The target is a muconolactone Delta-isomerase family protein from Actinomycetes: MRIQIDTGDLQAAAVDALRAEEAVRARALAESGVLRRLWRIPGQWANWGLWMAYDEAELQAVLDSLPLRPYMHIDINALDSHPNDPETPGQKAKNMRGSVA

The starting design is a 94-residue minibinder: SSAGKSWRERLREEGPPQAIRDTERFMDEKARRMDEMQRRYEEQMRNGASASGSGEPPATMKIEMRHLKNARRNFEKVKNRKPDAPPSEFFVRQ

In silico complex, binder last:
Amino acid sequence: MRIQIDTGDLQAAAVDALRAEEAVRARALAESGVLRRLWRIPGQWANWGLWMAYDEAELQAVLDSLPLRPYMHIDINALDSHPNDPETPGQKAKNMRGSVA
Amino acid sequence: SSAGKSWRERLREEGPPQAIRDTERFMDEKARRMDEMQRRYEEQMRNGASASGSGEPPATMKIEMRHLKNARRNFEKVKNRKPDAPPSEFFVRQ
């Protein structure tokens, strides 16, 4: 499922203004630590993002503040830690030590 | 000393409660812009957008106003909650 932005009633200049406002708000959310990563999906006006929140309801409220939110379809996927994640601090230490031979 | 802080440390110190307060401010600003747009539209209708006007606001104004109402409803559900666990990660497709 993908975010679909429907701007059929918007002029190109209005879309550009909303995109500029979106970038400003995304920067503020990144500085607060709530927005961690943002990737563009090739060939589409769509993104994946890595976000931090206490639960989905709080995340939904934060996302509702985005200038483009009225025109978005959003799909939220909760994540748990995984013991084999290479970025887990203990896993990094094991990976470095485990090559003795 | 703040130069060495990780994003997790900053989130713990400022937290989603600060982001939630910032969210309310942004919604209030949008509400003020929507009120002004509504007033300008009503003034145009009174001043001689006479014959062929539909009498309804532009579609984008309706979309934005409906979104603002829903956004405030969702915000009210969470604005006073106190977290009892660390924050989690979410992948968001947008």

The binder's C-terminal strand, residues 88–94, pairs with the target's strands at N47–A53 and D75–L79. Its two helices lie over the target helix that carries E58, D64 and S65, and reach the loops on either side. Nothing here is measured in a laboratory: the structures and the effect of each mutation are computed predictions. The starting sequence serves as the first working design.

With M27→F + S88→K, predicted binding is improved. The binder's M27 has no steady partner, whereas F27 rests against target D64 and S65. Position 88 keeps its backbone hydrogen bond to target A53. The new aromatic packing is a plausible cause, though this mutant does not separate the two mutations. Both enter the working design.

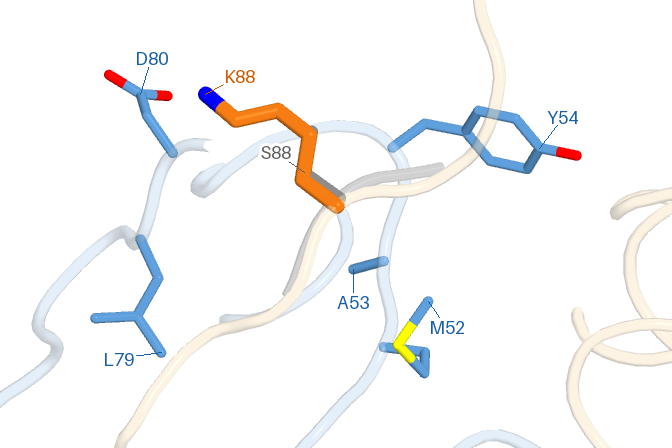
S88→K near target M52, A53 and Y54, with the old side chain gray, the new one orange and target residues blue. Dashes in these pictures mark polar contacts in a single prediction; a bond that most other predictions lack is treated as absent in the text.

K88→L leaves predicted binding essentially unchanged. Leucine makes the same main-chain bond to target A53 as lysine and serine, which suggests that this position works mainly through its backbone. Lysine stays.

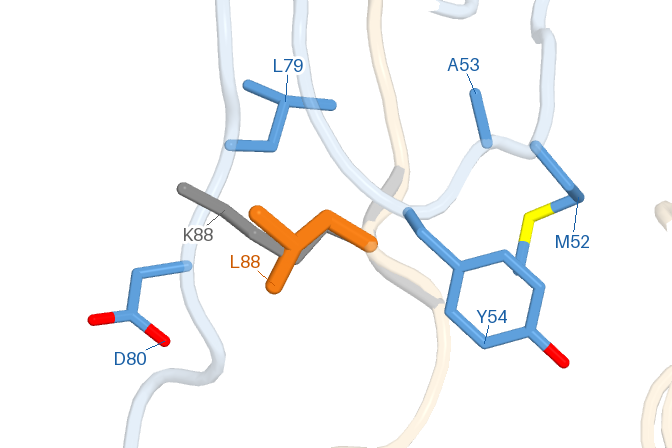
K88→L beside target A53, Y54 and L79.

The F27→M + F90→K mutant is predicted to bind far more weakly. Methionine gives up most of the contact with target D64 and S65. In the binder's strand, K90 keeps the backbone bond to target W51 but loses the ring's packing against A53, E56 and I76. A charge probably suits this largely nonpolar pocket poorly, although the reversion at 27 may share the cost.

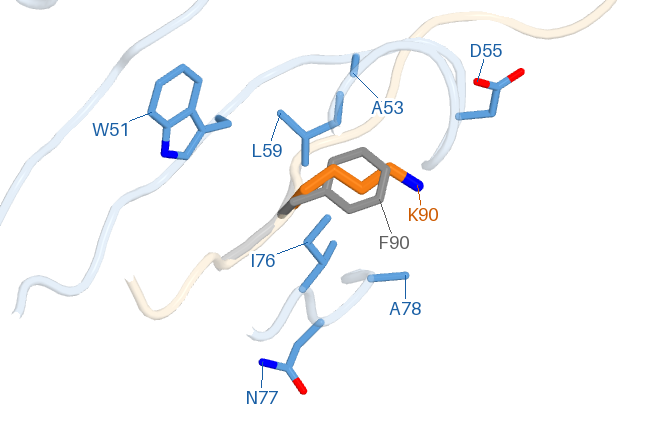
F90→K among target W51, A53, L59, I76 and A78.

I63→A is expected to hurt. The binder's isoleucine leans on target Y71, while alanine makes no lasting contact, presumably because a methyl group cannot reach the ring.

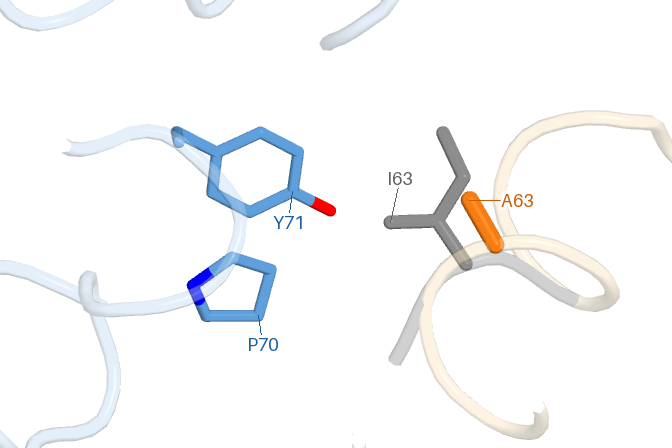
I63→A opposite target P70 and Y71.

For A71→N + F90→Y, the predicted effect is strongly negative. Both residues keep their packing and add hydrogen bonds to the target backbone, N71 at D64 and Y90 at E56, while binder H67 stops packing against D64. The new bonds may not repay the cost of stripping water from polar groups, but neither mutation can be singled out.

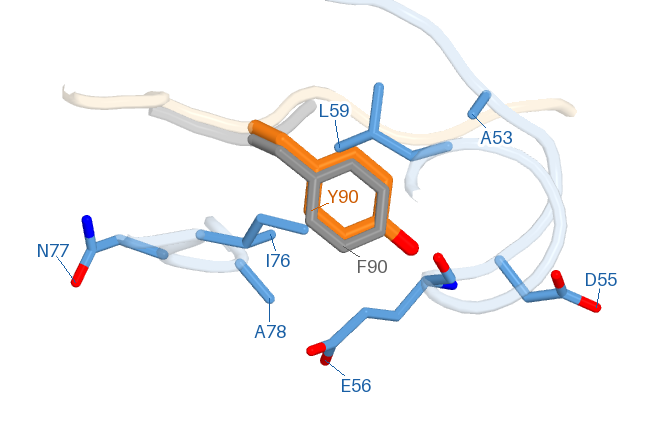
F90→Y among target A53, E56, L59 and I76.

V92→Y reduces predicted binding. Tyrosine retains valine's contacts with target W51 and L63 and extends to I74 and I76. Elsewhere, binder W7 parts from target R36 and M52, and binder E89 loses its packing against target L79. The bulky ring may fit only by shifting the rest of the binder.

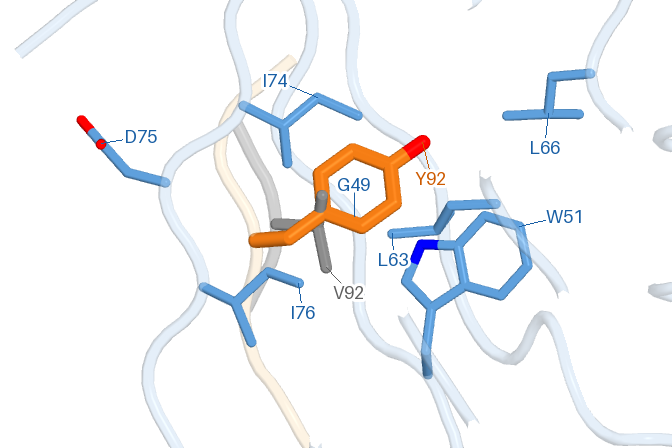
V92→Y near target W51, L63, I74 and I76.

The V78→T mutant is predicted to bind more weakly. Threonine has nearly the shape of valine and meets the same target residues, A57 and E58. Since a hydroxyl replaces a methyl, the likely lesson is that this patch prefers a nonpolar partner, despite the nearby acid.

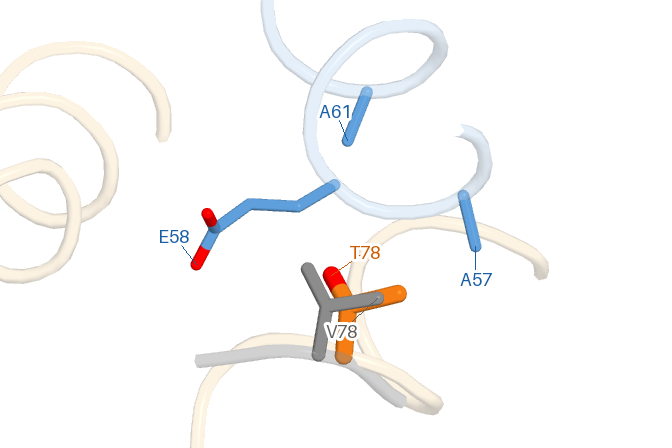
V78→T against target A57, E58 and A61.

D22→S is expected to help. The aspartate only grazes target R25, whereas serine hydrogen-bonds to it. Binder P16 and A19 also settle against target V34, although binder W7 loses its contacts. A small neutral group may let the first helix seat better than an opposite charge that forms no salt bridge. S22 joins the working design.

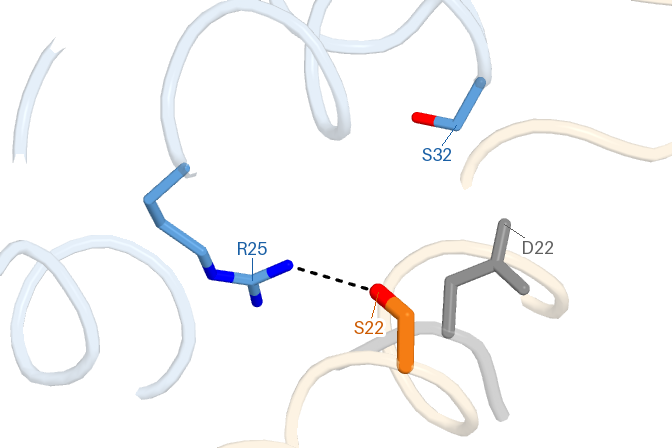
D22→S with target R25 and S32.

With E89→I + V92→R, predicted binding is greatly reduced. Position 89 loses its salt bridge to target R36 and its backbone bond to L79. R92 abandons valine's place against target W51 and L63, along with the backbone bond to G49. The strand pairing is disrupted, plausibly because arginine cannot be buried there, though the lost glutamate may also matter.

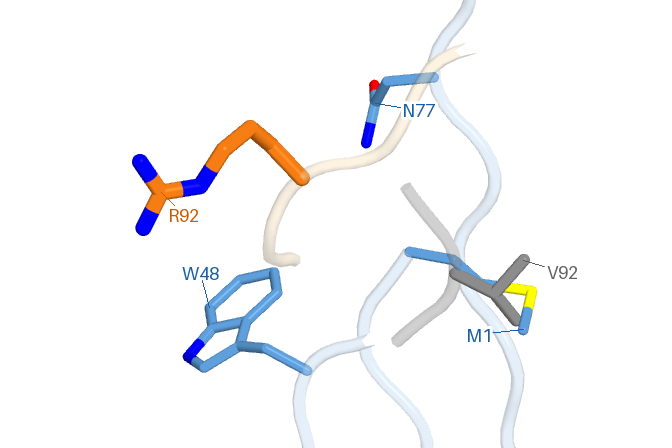
V92→R near target M1, W48 and N77, with the old binder laid onto the new pose.

A19→V + A71→M has a large negative predicted effect. V19 adds target V62 to its contact with V34, and M71 stays against target D64. Meanwhile binder P16, F26 and F27 lose their respective contacts with target V34, R25 and S65. One or both alanines may occupy tight spaces, where extra bulk displaces a helix.

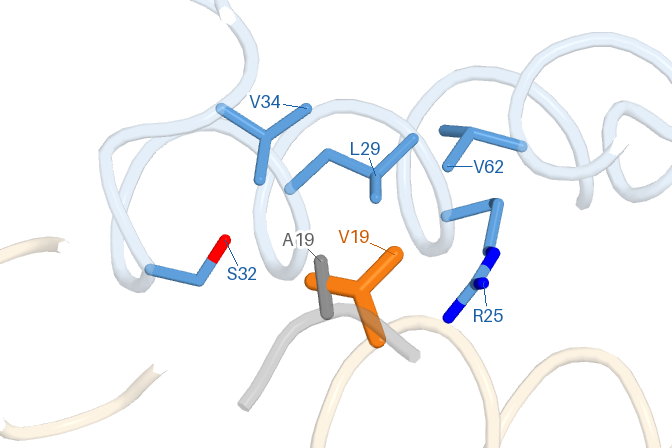
A19→V near target L29, V34 and V62.

F75→Y + R81→H is expected to hurt considerably. Binder F75 lies against target A61, and binder R81 forms a salt bridge with target D55; their replacements hardly reach either partner. Histidine is shorter than arginine and mostly uncharged, so the lost ion pair is a reasonable explanation, alongside the poorer packing at 75.

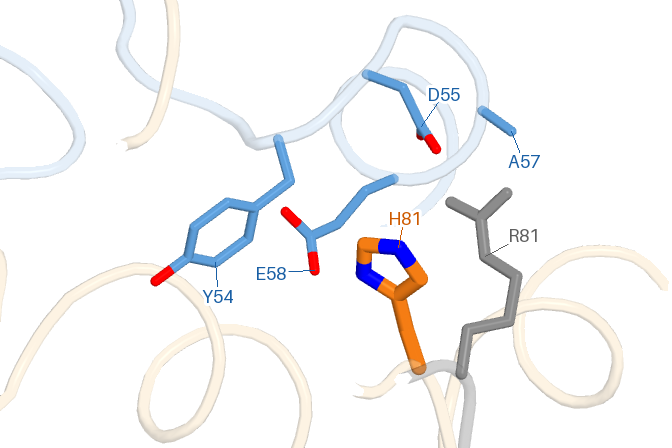
R81→H beside target Y54, D55 and E58.

Predicted binding is reduced for P16→G + P17→W. Binder P16 covers target V34 and Y54, but glycine merely brushes Y54, and the tryptophan finds no stable partner. Lost nonpolar contact and a looser backbone could both contribute.

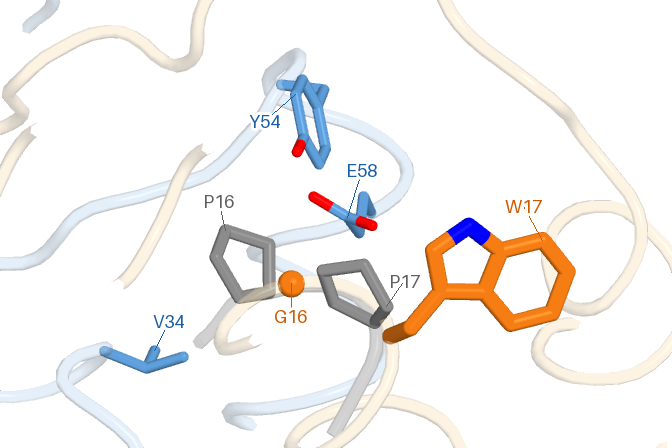
P16→G + P17→W near target V34, Y54 and E58.

The A19→R + V78→N mutant is predicted to bind much more weakly. R19 leaves target V34 for Y54 and a salt bridge with E58, while binder I20 loses its contact with that glutamate. N78 all but withdraws from target A57 and E58. The new ion pair apparently cannot make up for the packing surrendered.

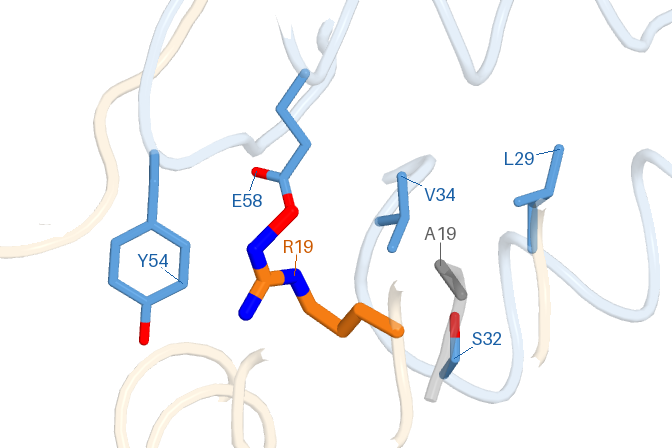
A19→R among target V34, Y54 and E58.

For G15→D + F91→I, the predicted effect is negative. Position 15 has little contact before or after. I91 preserves the backbone pairing with target N77 and still meets W48 and L79, but lacks the ring's reach to W39 and L50. That smaller footprint may explain the loss, although the mutation at 15 could also disturb the binder's local shape.

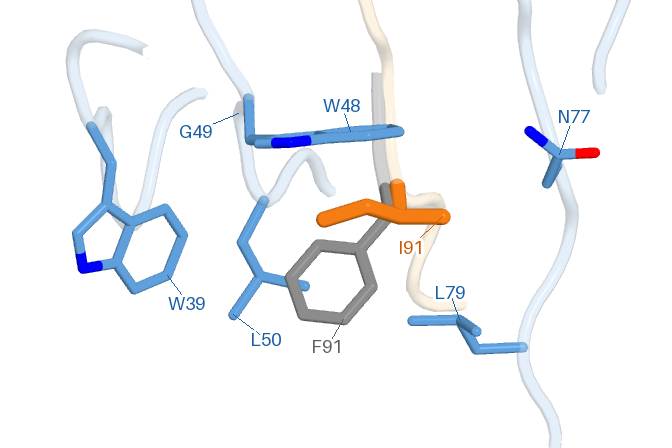
F91→I among target W39, W48, L50 and L79.

I20→M + H67→F makes no appreciable difference to predicted binding. Methionine takes over the contact with target E58. Phenylalanine covers target D64, R69 and P70 as histidine does, without the hydrogen bond to the D64 backbone, so ring packing may matter more here than that bond. The working design keeps I20 and H67.

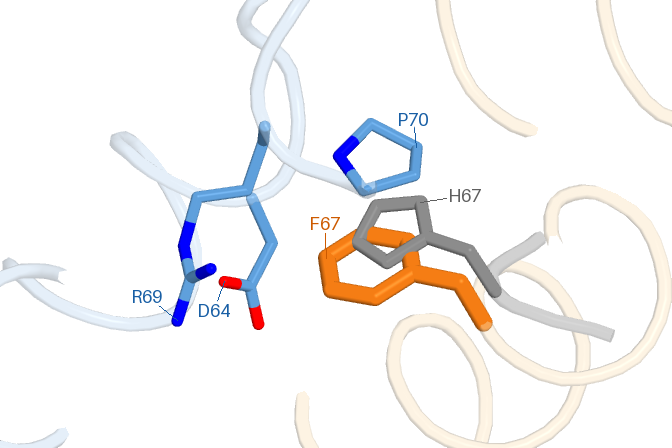
H67→F against target D64, R69 and P70.

F90→P sharply reduces predicted binding. The mutant cannot be placed reliably on the target, so its contacts are unknown. Proline lacks both an amide hydrogen and an aromatic ring, and probably compromises the pairing with target W51 as well as the filling of the adjacent pocket.

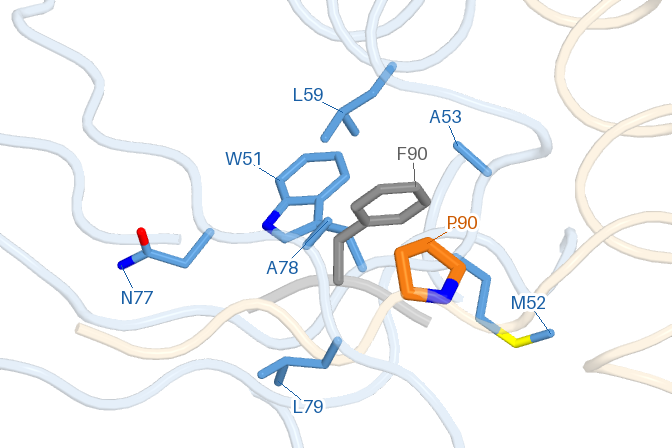
F90→P with target W51, A53, L59 and A78.

V78→Q + F91→Q is expected to hurt. Q78 still meets target A57 and E58 and adds A61. Q91 hydrogen-bonds to target N77 but, like isoleucine, misses W39 and L50. The result is consistent with a preference for nonpolar side chains at both binder positions, without showing which weighs more.

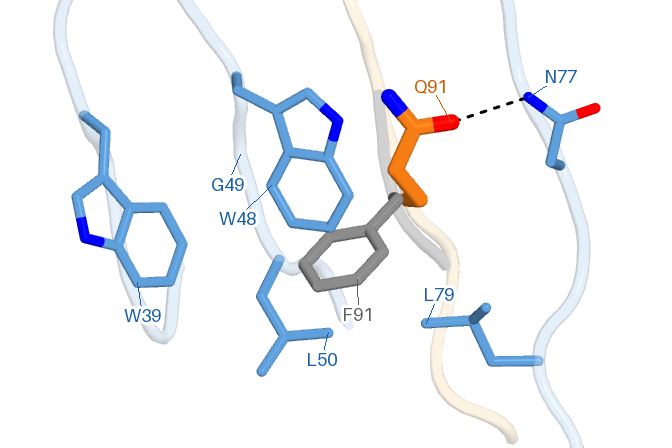
F91→Q among target W39, W48, N77 and L79.

The P16→I + I63→L mutant is predicted to bind more tightly. The binder's L63 reaches target P70 as well as Y71. I16 keeps target Y54 and releases V34, which binder L11 takes up, and binder W7 returns to target R36 and M52. Better nonpolar packing along both helices may be responsible, despite a few contacts lost elsewhere. The two mutations are carried forward together.

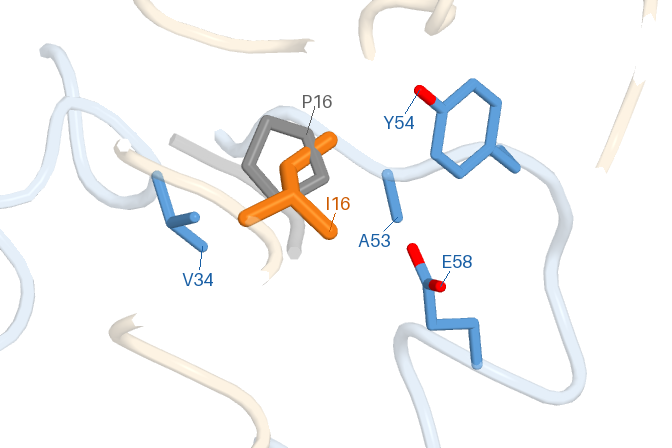
P16→I near target V34, Y54 and E58.

With V92→L, predicted binding is about the same. Leucine retains target W51 and L63 and adds L59, I74 and I76, while binder E89 and F91 lose contact with target L50 and W39, respectively. The pocket seems to accept a larger aliphatic group without net benefit, and valine stays.

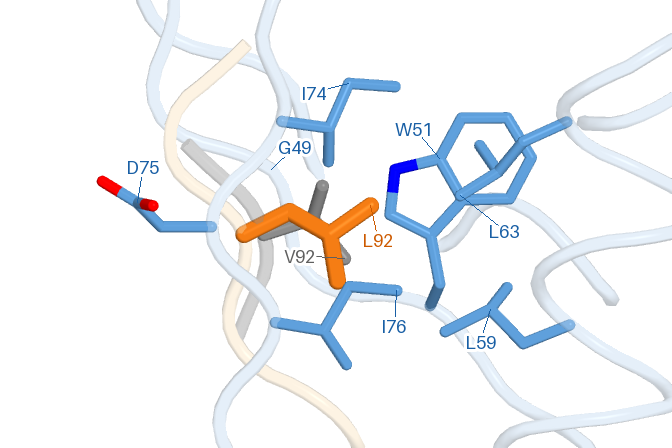
V92→L among target W51, L59, L63, I74 and I76.

The best design overall carries P16→I + D22→S + M27→F + I63→L + S88→K. It is predicted to bind far more tightly than the starting design, and its interface is modelled with confidence.

Its sequence is: SSAGKSWRERLREEGIPQAIRSTERFFDEKARRMDEMQRRYEEQMRNGASASGSGEPPATMKLEMRHLKNARRNFEKVKNRKPDAPPKEFFVRQ

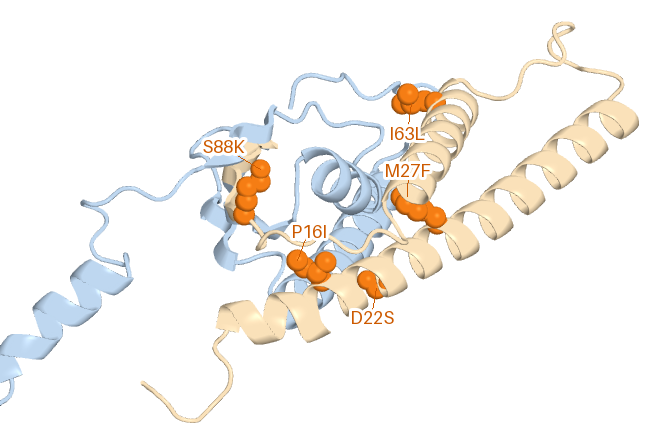
The final complex, with the target pale blue, the binder pale orange and the side chains that differ from the start as orange spheres.

Against this target, the predictions favor a binder strand with intact backbone pairing and nonpolar anchors: phenylalanine at 90 in the pocket around target L59 and I76, phenylalanine at 91 against target W39 and W48, and valine or leucine at 92 beside target W51. Position 88 is more permissive. Proline at 90 and tyrosine at 92 are disfavored on their own, as is every tested pair that puts a polar or charged side chain at 90–92.

On the binder's helices, the predictions favor serine at 22 for target R25, valine over threonine at 78, and an aliphatic residue at 63 long enough to reach target P70 and Y71. Paired mutations give less direct support for nonpolar bulk at 16, aromatic rings at 27 and 67, and keeping F75 along with the loop residue R81, which pairs with target D55. Binder positions 19 and 71 appear best left as alanine, since every mutant that enlarges either is predicted to bind much more weakly, even when it gains a hydrogen bond or a salt bridge.